Mutating an antibody Fv against a Mycobacteriales alpha/beta hydrolase

The surface covered by this antibody Fv, on an alpha/beta hydrolase from Mycobacteriales, spanned two helical stretches, one rich in acidic residues, along with neighboring strands and loops. All structures and effects on binding were calculated by a model rather than measured.

The target sequence was: MYLAEFVAPGPLTDDIADELSWKTAEFTSRIVLIVHGRRVGAQCLSLCWKELKIRRGTAVAVTTDRGFHPPDLEDRRALKEFTELFQTLTARR

The starting design was: VH: EVQLVESGGGLVQPGGSLKLSCAASGFTLSEYWMHWVRQASGKGLEWVGRITSDVDFIATAYAASMRGRLTISRDDSKNTAFLQMNSLKSDDTAMYYCVINVNGRFAQWGQGTLVTVSS VL: DIVMTQSPLSLSVTPGEPASISCRSSQSHSRRSGRSLLEWYLQKPGQSPQPLIYLASKRSSGVPDRFSGSGSGTDFTLKIIRVEAEDAGTYYCMQRSRGSATFGQGTRLEIK

Computed backbone of the complex, before any changes:
């Protein structure tokens, strides 16, 4: 299991949550967010992002682990690419 | 070995009910979204509905043609998902597949269970 | 209400020859990255469907490189460079939307 922790640069929107949910389709890794003590699969973001109440300054942790038939190297790449996209999209304005 | 096995299909009269089961082995079902897809004899695939995976957020969705007649559920302690079908019609006759969703992809399919709705 | 339309609905191909199957969506679901959530599945006779292509153009694990997918927006194509006997079956495109999915009608590929 790999872990990244960061502070959200800004809030989610419908568009950002949807883009992040679709980013997971590039990998077979299980990508999980931990926010306000809740664990939510990244695939679910498009459905539940409002309930997570993420805004600028919110502590976010992201984990990746072995998904359905993945190599370990995919898990590190999935973590890096997902967290970078999250931070890039939420840093706008 | 990763495997999904459907059961509970059979013959039922119009207006009747059936509960289908999908038992998973070789992996932990609670980590994945579960979909149901059906196929009438000689016809194409039709998405029926799904249930999400997270214990903190469980949500279902159903095809419009099936809304109000279906309930999808899961029992993660038994590594099993279910499809409850009510008010069955003859055009619900089909092979019913359970399918694992891995990040939006239908990665693993069961063998199917046949539901026949006939007088 | 997404409708996925495949063409042709049936084709018969001599072994070693190419095959091409098209899929058209009634609505575009393109992402900012240009990727489309379009997938291809093969159902061999007597079997459950199996994955072939995801994100319009990426091959699923274990899929031979003679299979390729392309397209964007509303128009997508699956190609087989040199058809083999084991490729016989029905091919489905599928587009997912907010946790649901819509399949095309299927294209039956027969080997002469």

Binder residues carry the label VH or VL, and unlabeled residues belong to the target. Numbering runs sequentially along each chain.

At the outset, VH Val2, VH Phe27 and VH Tyr32 gathered around Phe68, while VH Trp33 lay against Gln43, Cys44 and Leu47. CDR-H3 hydrogen-bonded to the target backbone, and CDR-L1 arginines paired with the acidic helix. Each step was compared with the best design so far, the incumbent.

1. With VH p.Asn101His/p.Asn103Leu and VL p.Ser30Met/p.Ser33Arg, predicted affinity fell sharply. VH Asn101 had hydrogen-bonded to Gln43, and VH Asn103 to the backbone of Thr24, Phe27 and Ser29. A leucine side chain cannot make such bonds, a plausible cause, but the mutant could not be placed reliably on the target.

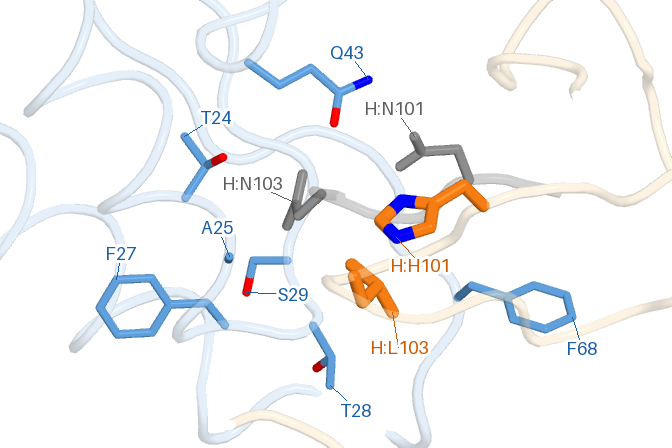
VH p.Asn101His/p.Asn103Leu near Thr24, Phe27, Ser29 and Gln43, with old side chains gray, new ones orange and target residues blue. These views use one predicted model apiece and draw its polar contacts as dashes; the discussion ignores those that don't recur across predictions.

2. VL p.Tyr54Gly left predicted affinity about level, and the incumbent stayed. This framework tyrosine had only grazed Ala25 and Glu26, so its ring was probably dispensable. Elsewhere, VL Lys58 gained a bond to the Glu26 backbone, while VH Arg105 released Phe27 and VL Arg32 released Asp15.

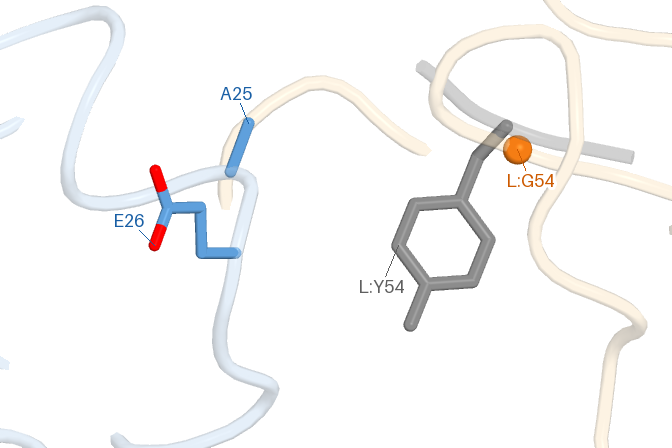
VL p.Tyr54Gly beside Ala25 and Glu26.

3. VH p.Gly104Tyr/p.Arg105Ser with VL p.His29Leu/p.Leu37Arg made little difference to the calculation and was not kept. VH Tyr104 settled against Ser21, Trp22 and Gln43, where glycine had offered almost nothing, but VH Ser105 lost the bond to the Phe27 backbone. A gain and a loss may have canceled.

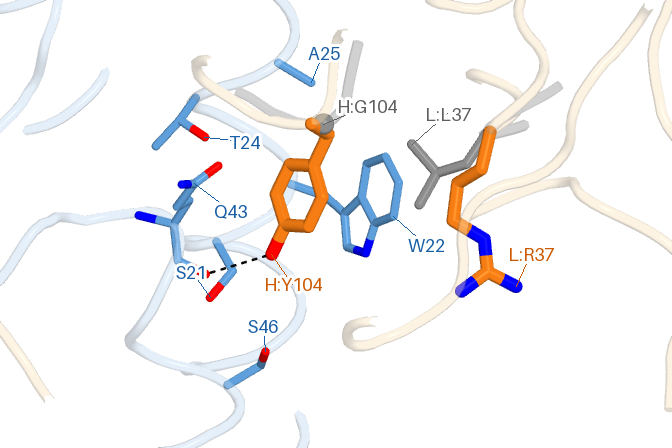
VH p.Gly104Tyr and VL p.Leu37Arg near Ser21, Trp22 and Gln43.

4. VH p.Asp56Gly with VL p.Leu55Tyr was disfavored by the calculation. VL Leu55 had rested on Ala25 and Glu26; the tyrosine kept Glu26 and bonded to the Trp22 backbone. VH position 56 stayed at the margin. These contacts did not clearly explain the decline.

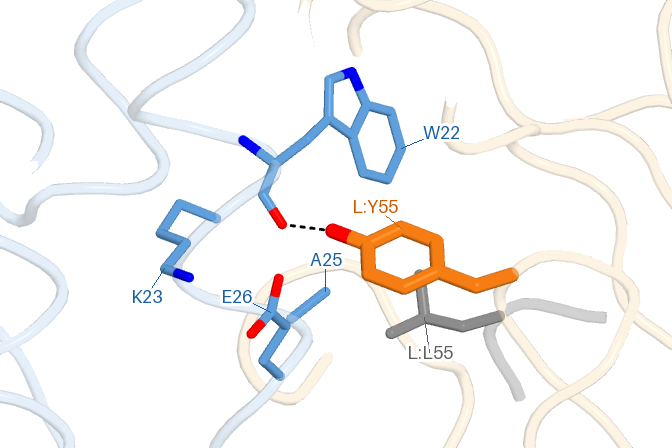
VL p.Leu55Tyr among Trp22, Ala25 and Glu26.

5. After VH p.Asn103Phe and VL p.Arg31Ile, predicted affinity dropped steeply. No reliable binding arrangement emerged. Neither hydrophobic replacement could supply the earlier polar contacts: the bonds from VH Asn103 to the target backbone, and the salt bridges from VL Arg31 to Asp18 and Glu19. Either loss could have contributed.

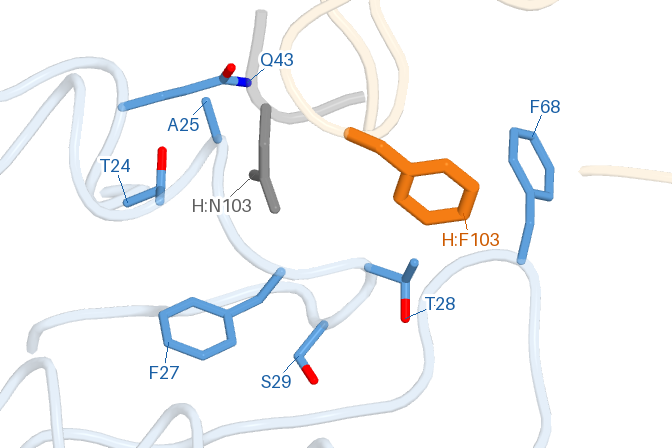
VH p.Asn103Phe near Thr24, Phe27 and Ser29.

6. VH p.Phe57Tyr/p.Asn103Tyr with VL p.Arg32Gln/p.Leu37Val lowered predicted affinity. VH Tyr103 lay along Thr28, Ser29 and Arg30 without the asparagine's hydrogen bonds, suggesting that packing was a poor substitute. However, VH Tyr57 also lost Cys44, and VL Gln32 lacked the salt bridge to Asp15.

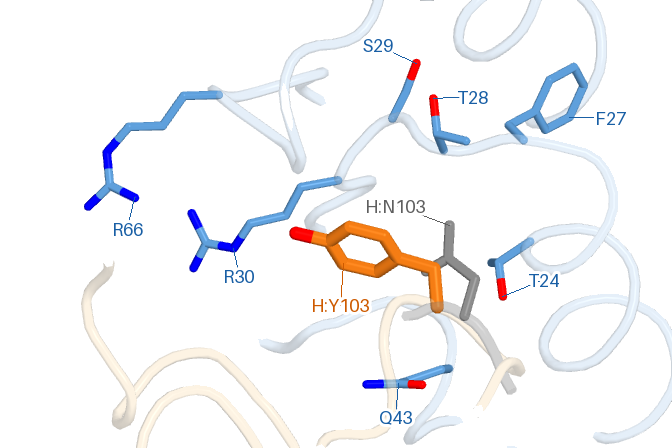
VH p.Asn103Tyr alongside Thr28, Ser29 and Arg30.

7. For VH p.Arg105Lys with VL p.Ser30Gly, predicted affinity fell. The lysine kept the bond to the Phe27 backbone and added one to Ala25, while VL position 30 made no stable contact either way. The contacts left this unexplained, although glycine might have loosened CDR-L1.

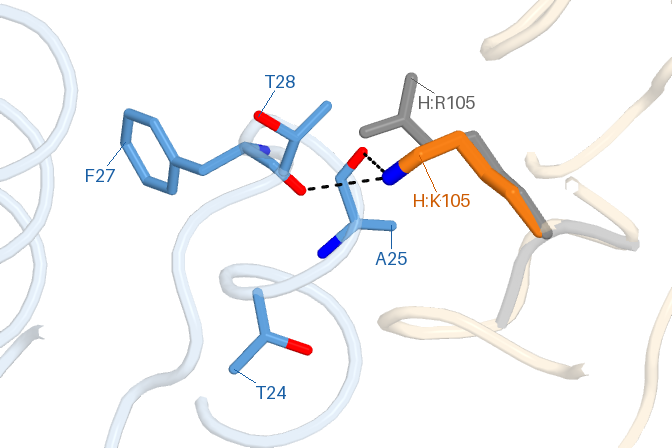
VH p.Arg105Lys beside Ala25 and Phe27.

8. The single mutation VH p.Tyr32Ile was disfavored by the calculation. Isoleucine still touched Phe68, but VH Glu31 lost its packing against Arg30 and VH Asn101 its bond to Gln43. A flat aromatic ring probably suited Phe68, and supported its own neighbors, better than a branched chain.

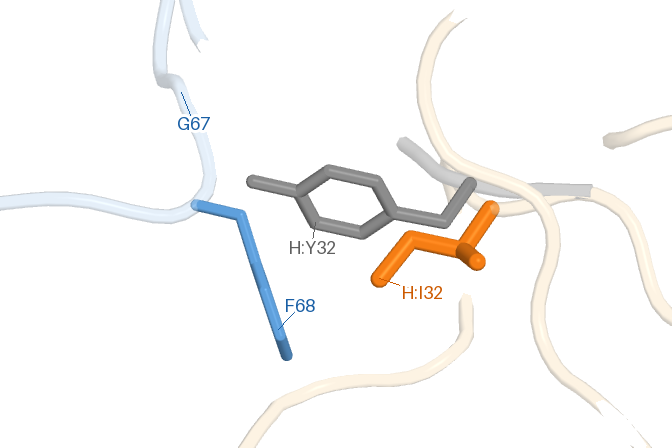
VH p.Tyr32Ile next to Gly67 and Phe68.

9. VH p.Arg50Tyr/p.Thr52Ile/p.Arg105Leu with VL p.Leu37Asp sent predicted affinity far down. Despite new packing on Leu47 and Cys44, VH Leu105 gave up the Phe27 backbone and VL Asp37 left Trp22. Putting a carboxylate near an already acidic helix may have added to the cost.

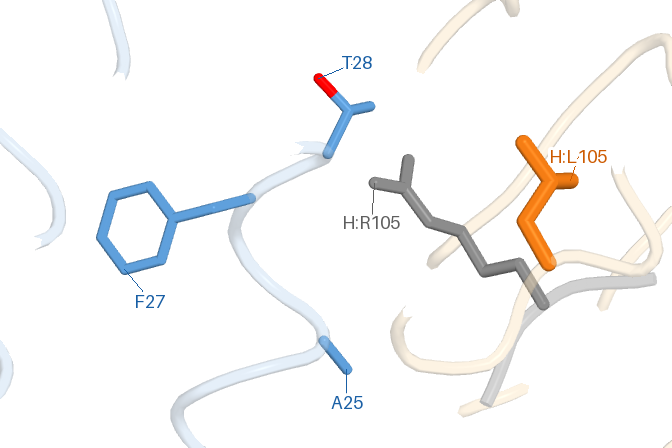
VH p.Arg105Leu near Ala25, Phe27 and Thr28.

10. With VH p.Gly104His, predicted affinity rose, and this design became the incumbent. Glycine had merely brushed Gln43. Histidine packed against Trp22 and Gln43 and hydrogen-bonded to Ser21 and Gln43. As the only mutation, it earned the credit, probably because its polar ring could both fill space between the helices and satisfy nearby bonding partners.

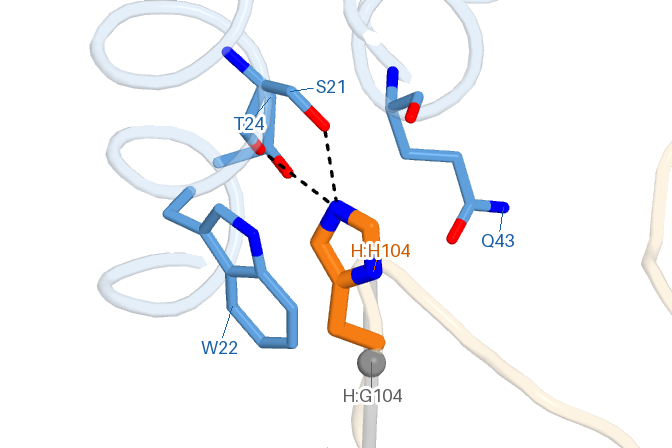
VH p.Gly104His among Ser21, Trp22 and Gln43.

11. VH p.Tyr32Ala/p.Trp33His was strongly disfavored by the calculation. Alanine no longer reached Phe68. Histidine hydrogen-bonded to Gln43 but did not cover Cys44 and Leu47 as tryptophan had. Shrinking both aromatics apparently sacrificed more than the new polar contacts, including a salt bridge from VH Glu31 to Arg66, could repay.

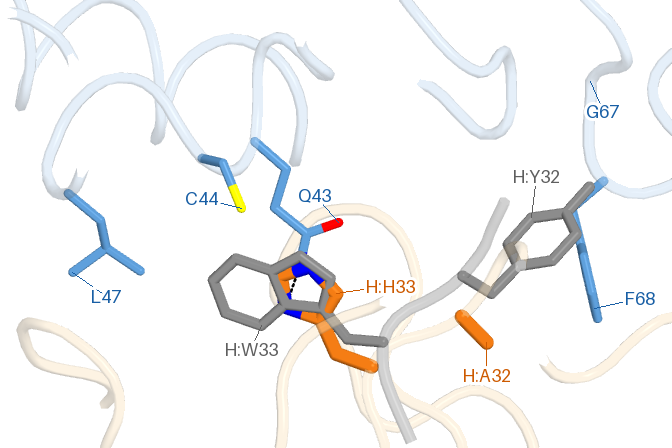
VH p.Tyr32Ala/p.Trp33His with Gln43, Cys44, Leu47 and Phe68.

12. Under VH p.Val55Met, predicted affinity held steady, and valine was retained. The longer side chain only skimmed Arg39 and Val40, while neighboring VH Asp54 lost its contacts with Gly41 and Cys44. The extra reach seemed to buy little.

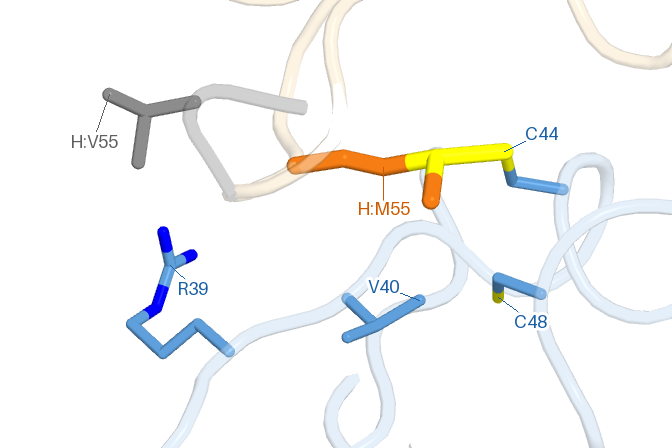
VH p.Val55Met near Arg39 and Val40.

13. VH p.Glu31Asp with VL p.Arg31Leu was favored by the calculation, and both were carried forward. The shorter acid preserved the salt bridge to Arg30. VL Leu31 gave up a bridge to Asp18 and packed against Asp18, Glu19 and Trp22. Nonpolar contact may have suited this spot, though neither mutation was tested alone. In hindsight, VH p.Asn103Phe became the likelier cause of the drop in step 5.

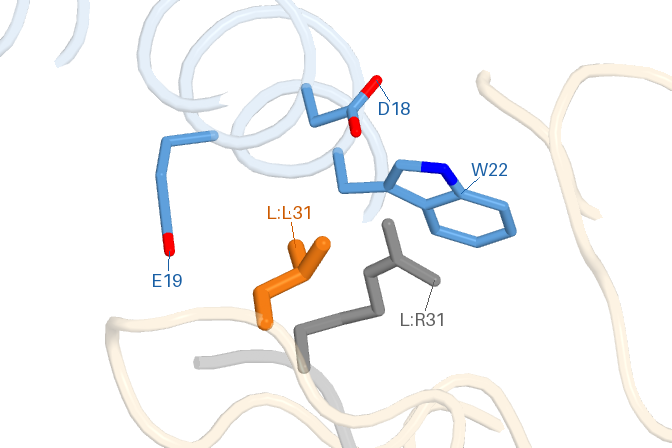
VL p.Arg31Leu against Asp18, Glu19 and Trp22.

14. VH p.Val55Met/p.Ala107Pro produced no appreciable change in predicted affinity, so the incumbent stood. Methionine now met Arg39, and proline joined the cluster around Phe68. Meanwhile, the bond to Gly41 passed from VH Asp54 to VH Asp56 and packing on Val40 was lost, perhaps offsetting those gains.

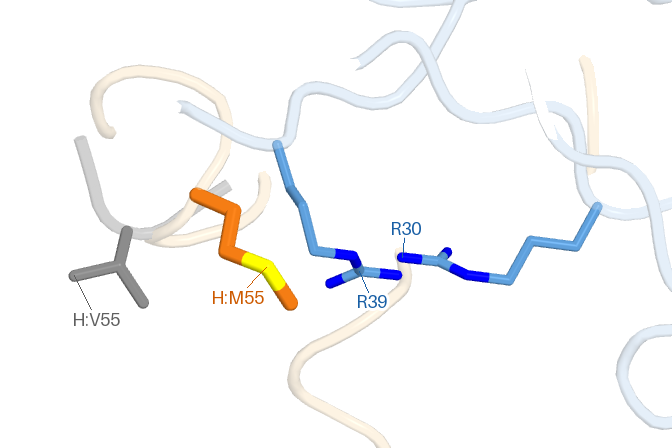
VH p.Val55Met with Arg30 and Arg39.

15. VH p.Asn101Asp/p.Ala107Pro with VL p.Arg32Ser/p.Arg98Lys raised predicted affinity, and all four entered the incumbent. VH Asp101 restored a hydrogen bond to Gln43, and VH Pro107 leaned on Phe68. VL Ser32 traded the Asp15 salt bridge for a side-chain bond to Glu19, while VL Lys98 kept the Asp18 bridge but left Ser46. Short polar groups may have fitted better, but no mutation could be singled out.

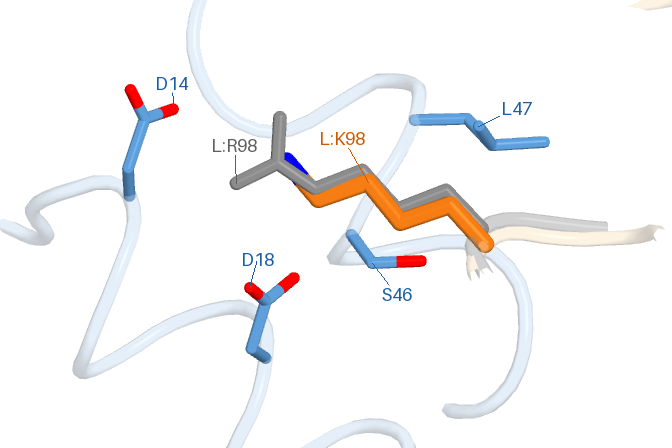
VL p.Arg98Lys near Asp18 and Ser46.

16. With VH p.Asp54Lys/p.Phe57Lys and VL p.Arg35Lys/p.Leu37Pro, predicted affinity was essentially unchanged, and none was adopted. VH Lys54 lost Val40 and Gly41, and VH Lys57 exchanged broad packing for a place near the like-charged Arg38. The VL replacements still reached Glu26 and Trp22. VH Val55 and VH Asp56 took over contacts along the strand, which may explain the tolerance.

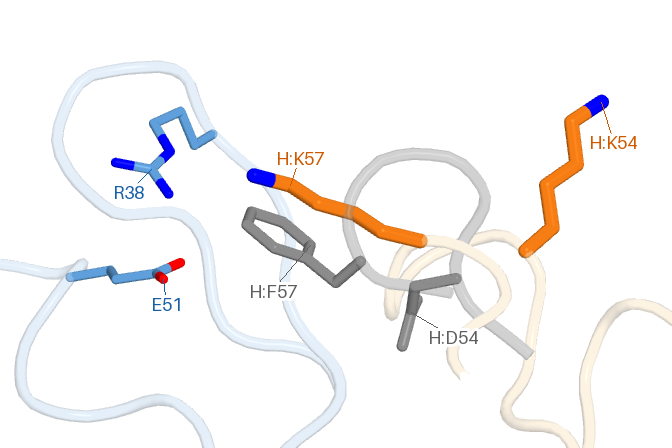
VH p.Asp54Lys/p.Phe57Lys near Arg38 and Glu51, with the old binder laid onto the new pose.

The best design overall came from step 15, with predicted affinity far above the start and a confidently modelled interface. It carried VH p.Glu31Asp/p.Asn101Asp/p.Gly104His/p.Ala107Pro and VL p.Arg31Leu/p.Arg32Ser/p.Arg98Lys.

Its sequence was: VH: EVQLVESGGGLVQPGGSLKLSCAASGFTLSDYWMHWVRQASGKGLEWVGRITSDVDFIATAYAASMRGRLTISRDDSKNTAFLQMNSLKSDDTAMYYCVIDVNHRFPQWGQGTLVTVSS VL: DIVMTQSPLSLSVTPGEPASISCRSSQSHSLSSGRSLLEWYLQKPGQSPQPLIYLASKRSSGVPDRFSGSGSGTDFTLKIIRVEAEDAGTYYCMQRSKGSATFGQGTRLEIK

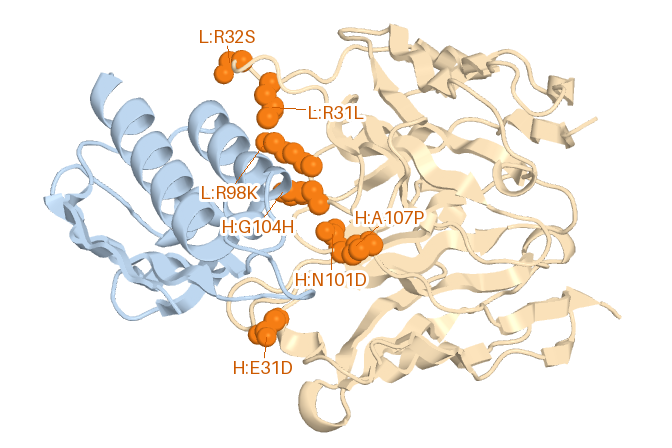
The whole final complex, with the target pale blue, the binder pale orange and side chains that differ from the start as orange spheres.

What, then, did this target want? The predictions favored a polar CDR-H3: VH Asn103 and VH Arg105 bonding to the backbone between Thr24 and Ser29, VH Asp101 accepting a bond from Gln43, and VH His104, the one gain isolated by a single mutation, fitting against Ser21, Trp22 and Gln43. Beside these, they favored large aromatics, with VH Tyr32 on Phe68 and VH Trp33 across Cys44 and Leu47, and they retained an acid at VH position 31 facing Arg30.

Along the acidic helix, positive charge was not needed everywhere. The favored combinations put VL Leu31 and VL Leu37 on Trp22 and VL Ser32 on Glu19, leaving salt bridges to VL Arg35 and VL Lys98. CDR-H2 tolerated several changes without a predicted gain. The changes to avoid, judged mostly from combined mutations, were hydrophobic or aromatic residues at VH position 103, smaller replacements for the CDR-H1 aromatics at VH positions 32 and 33, and possibly an acid at VL position 37.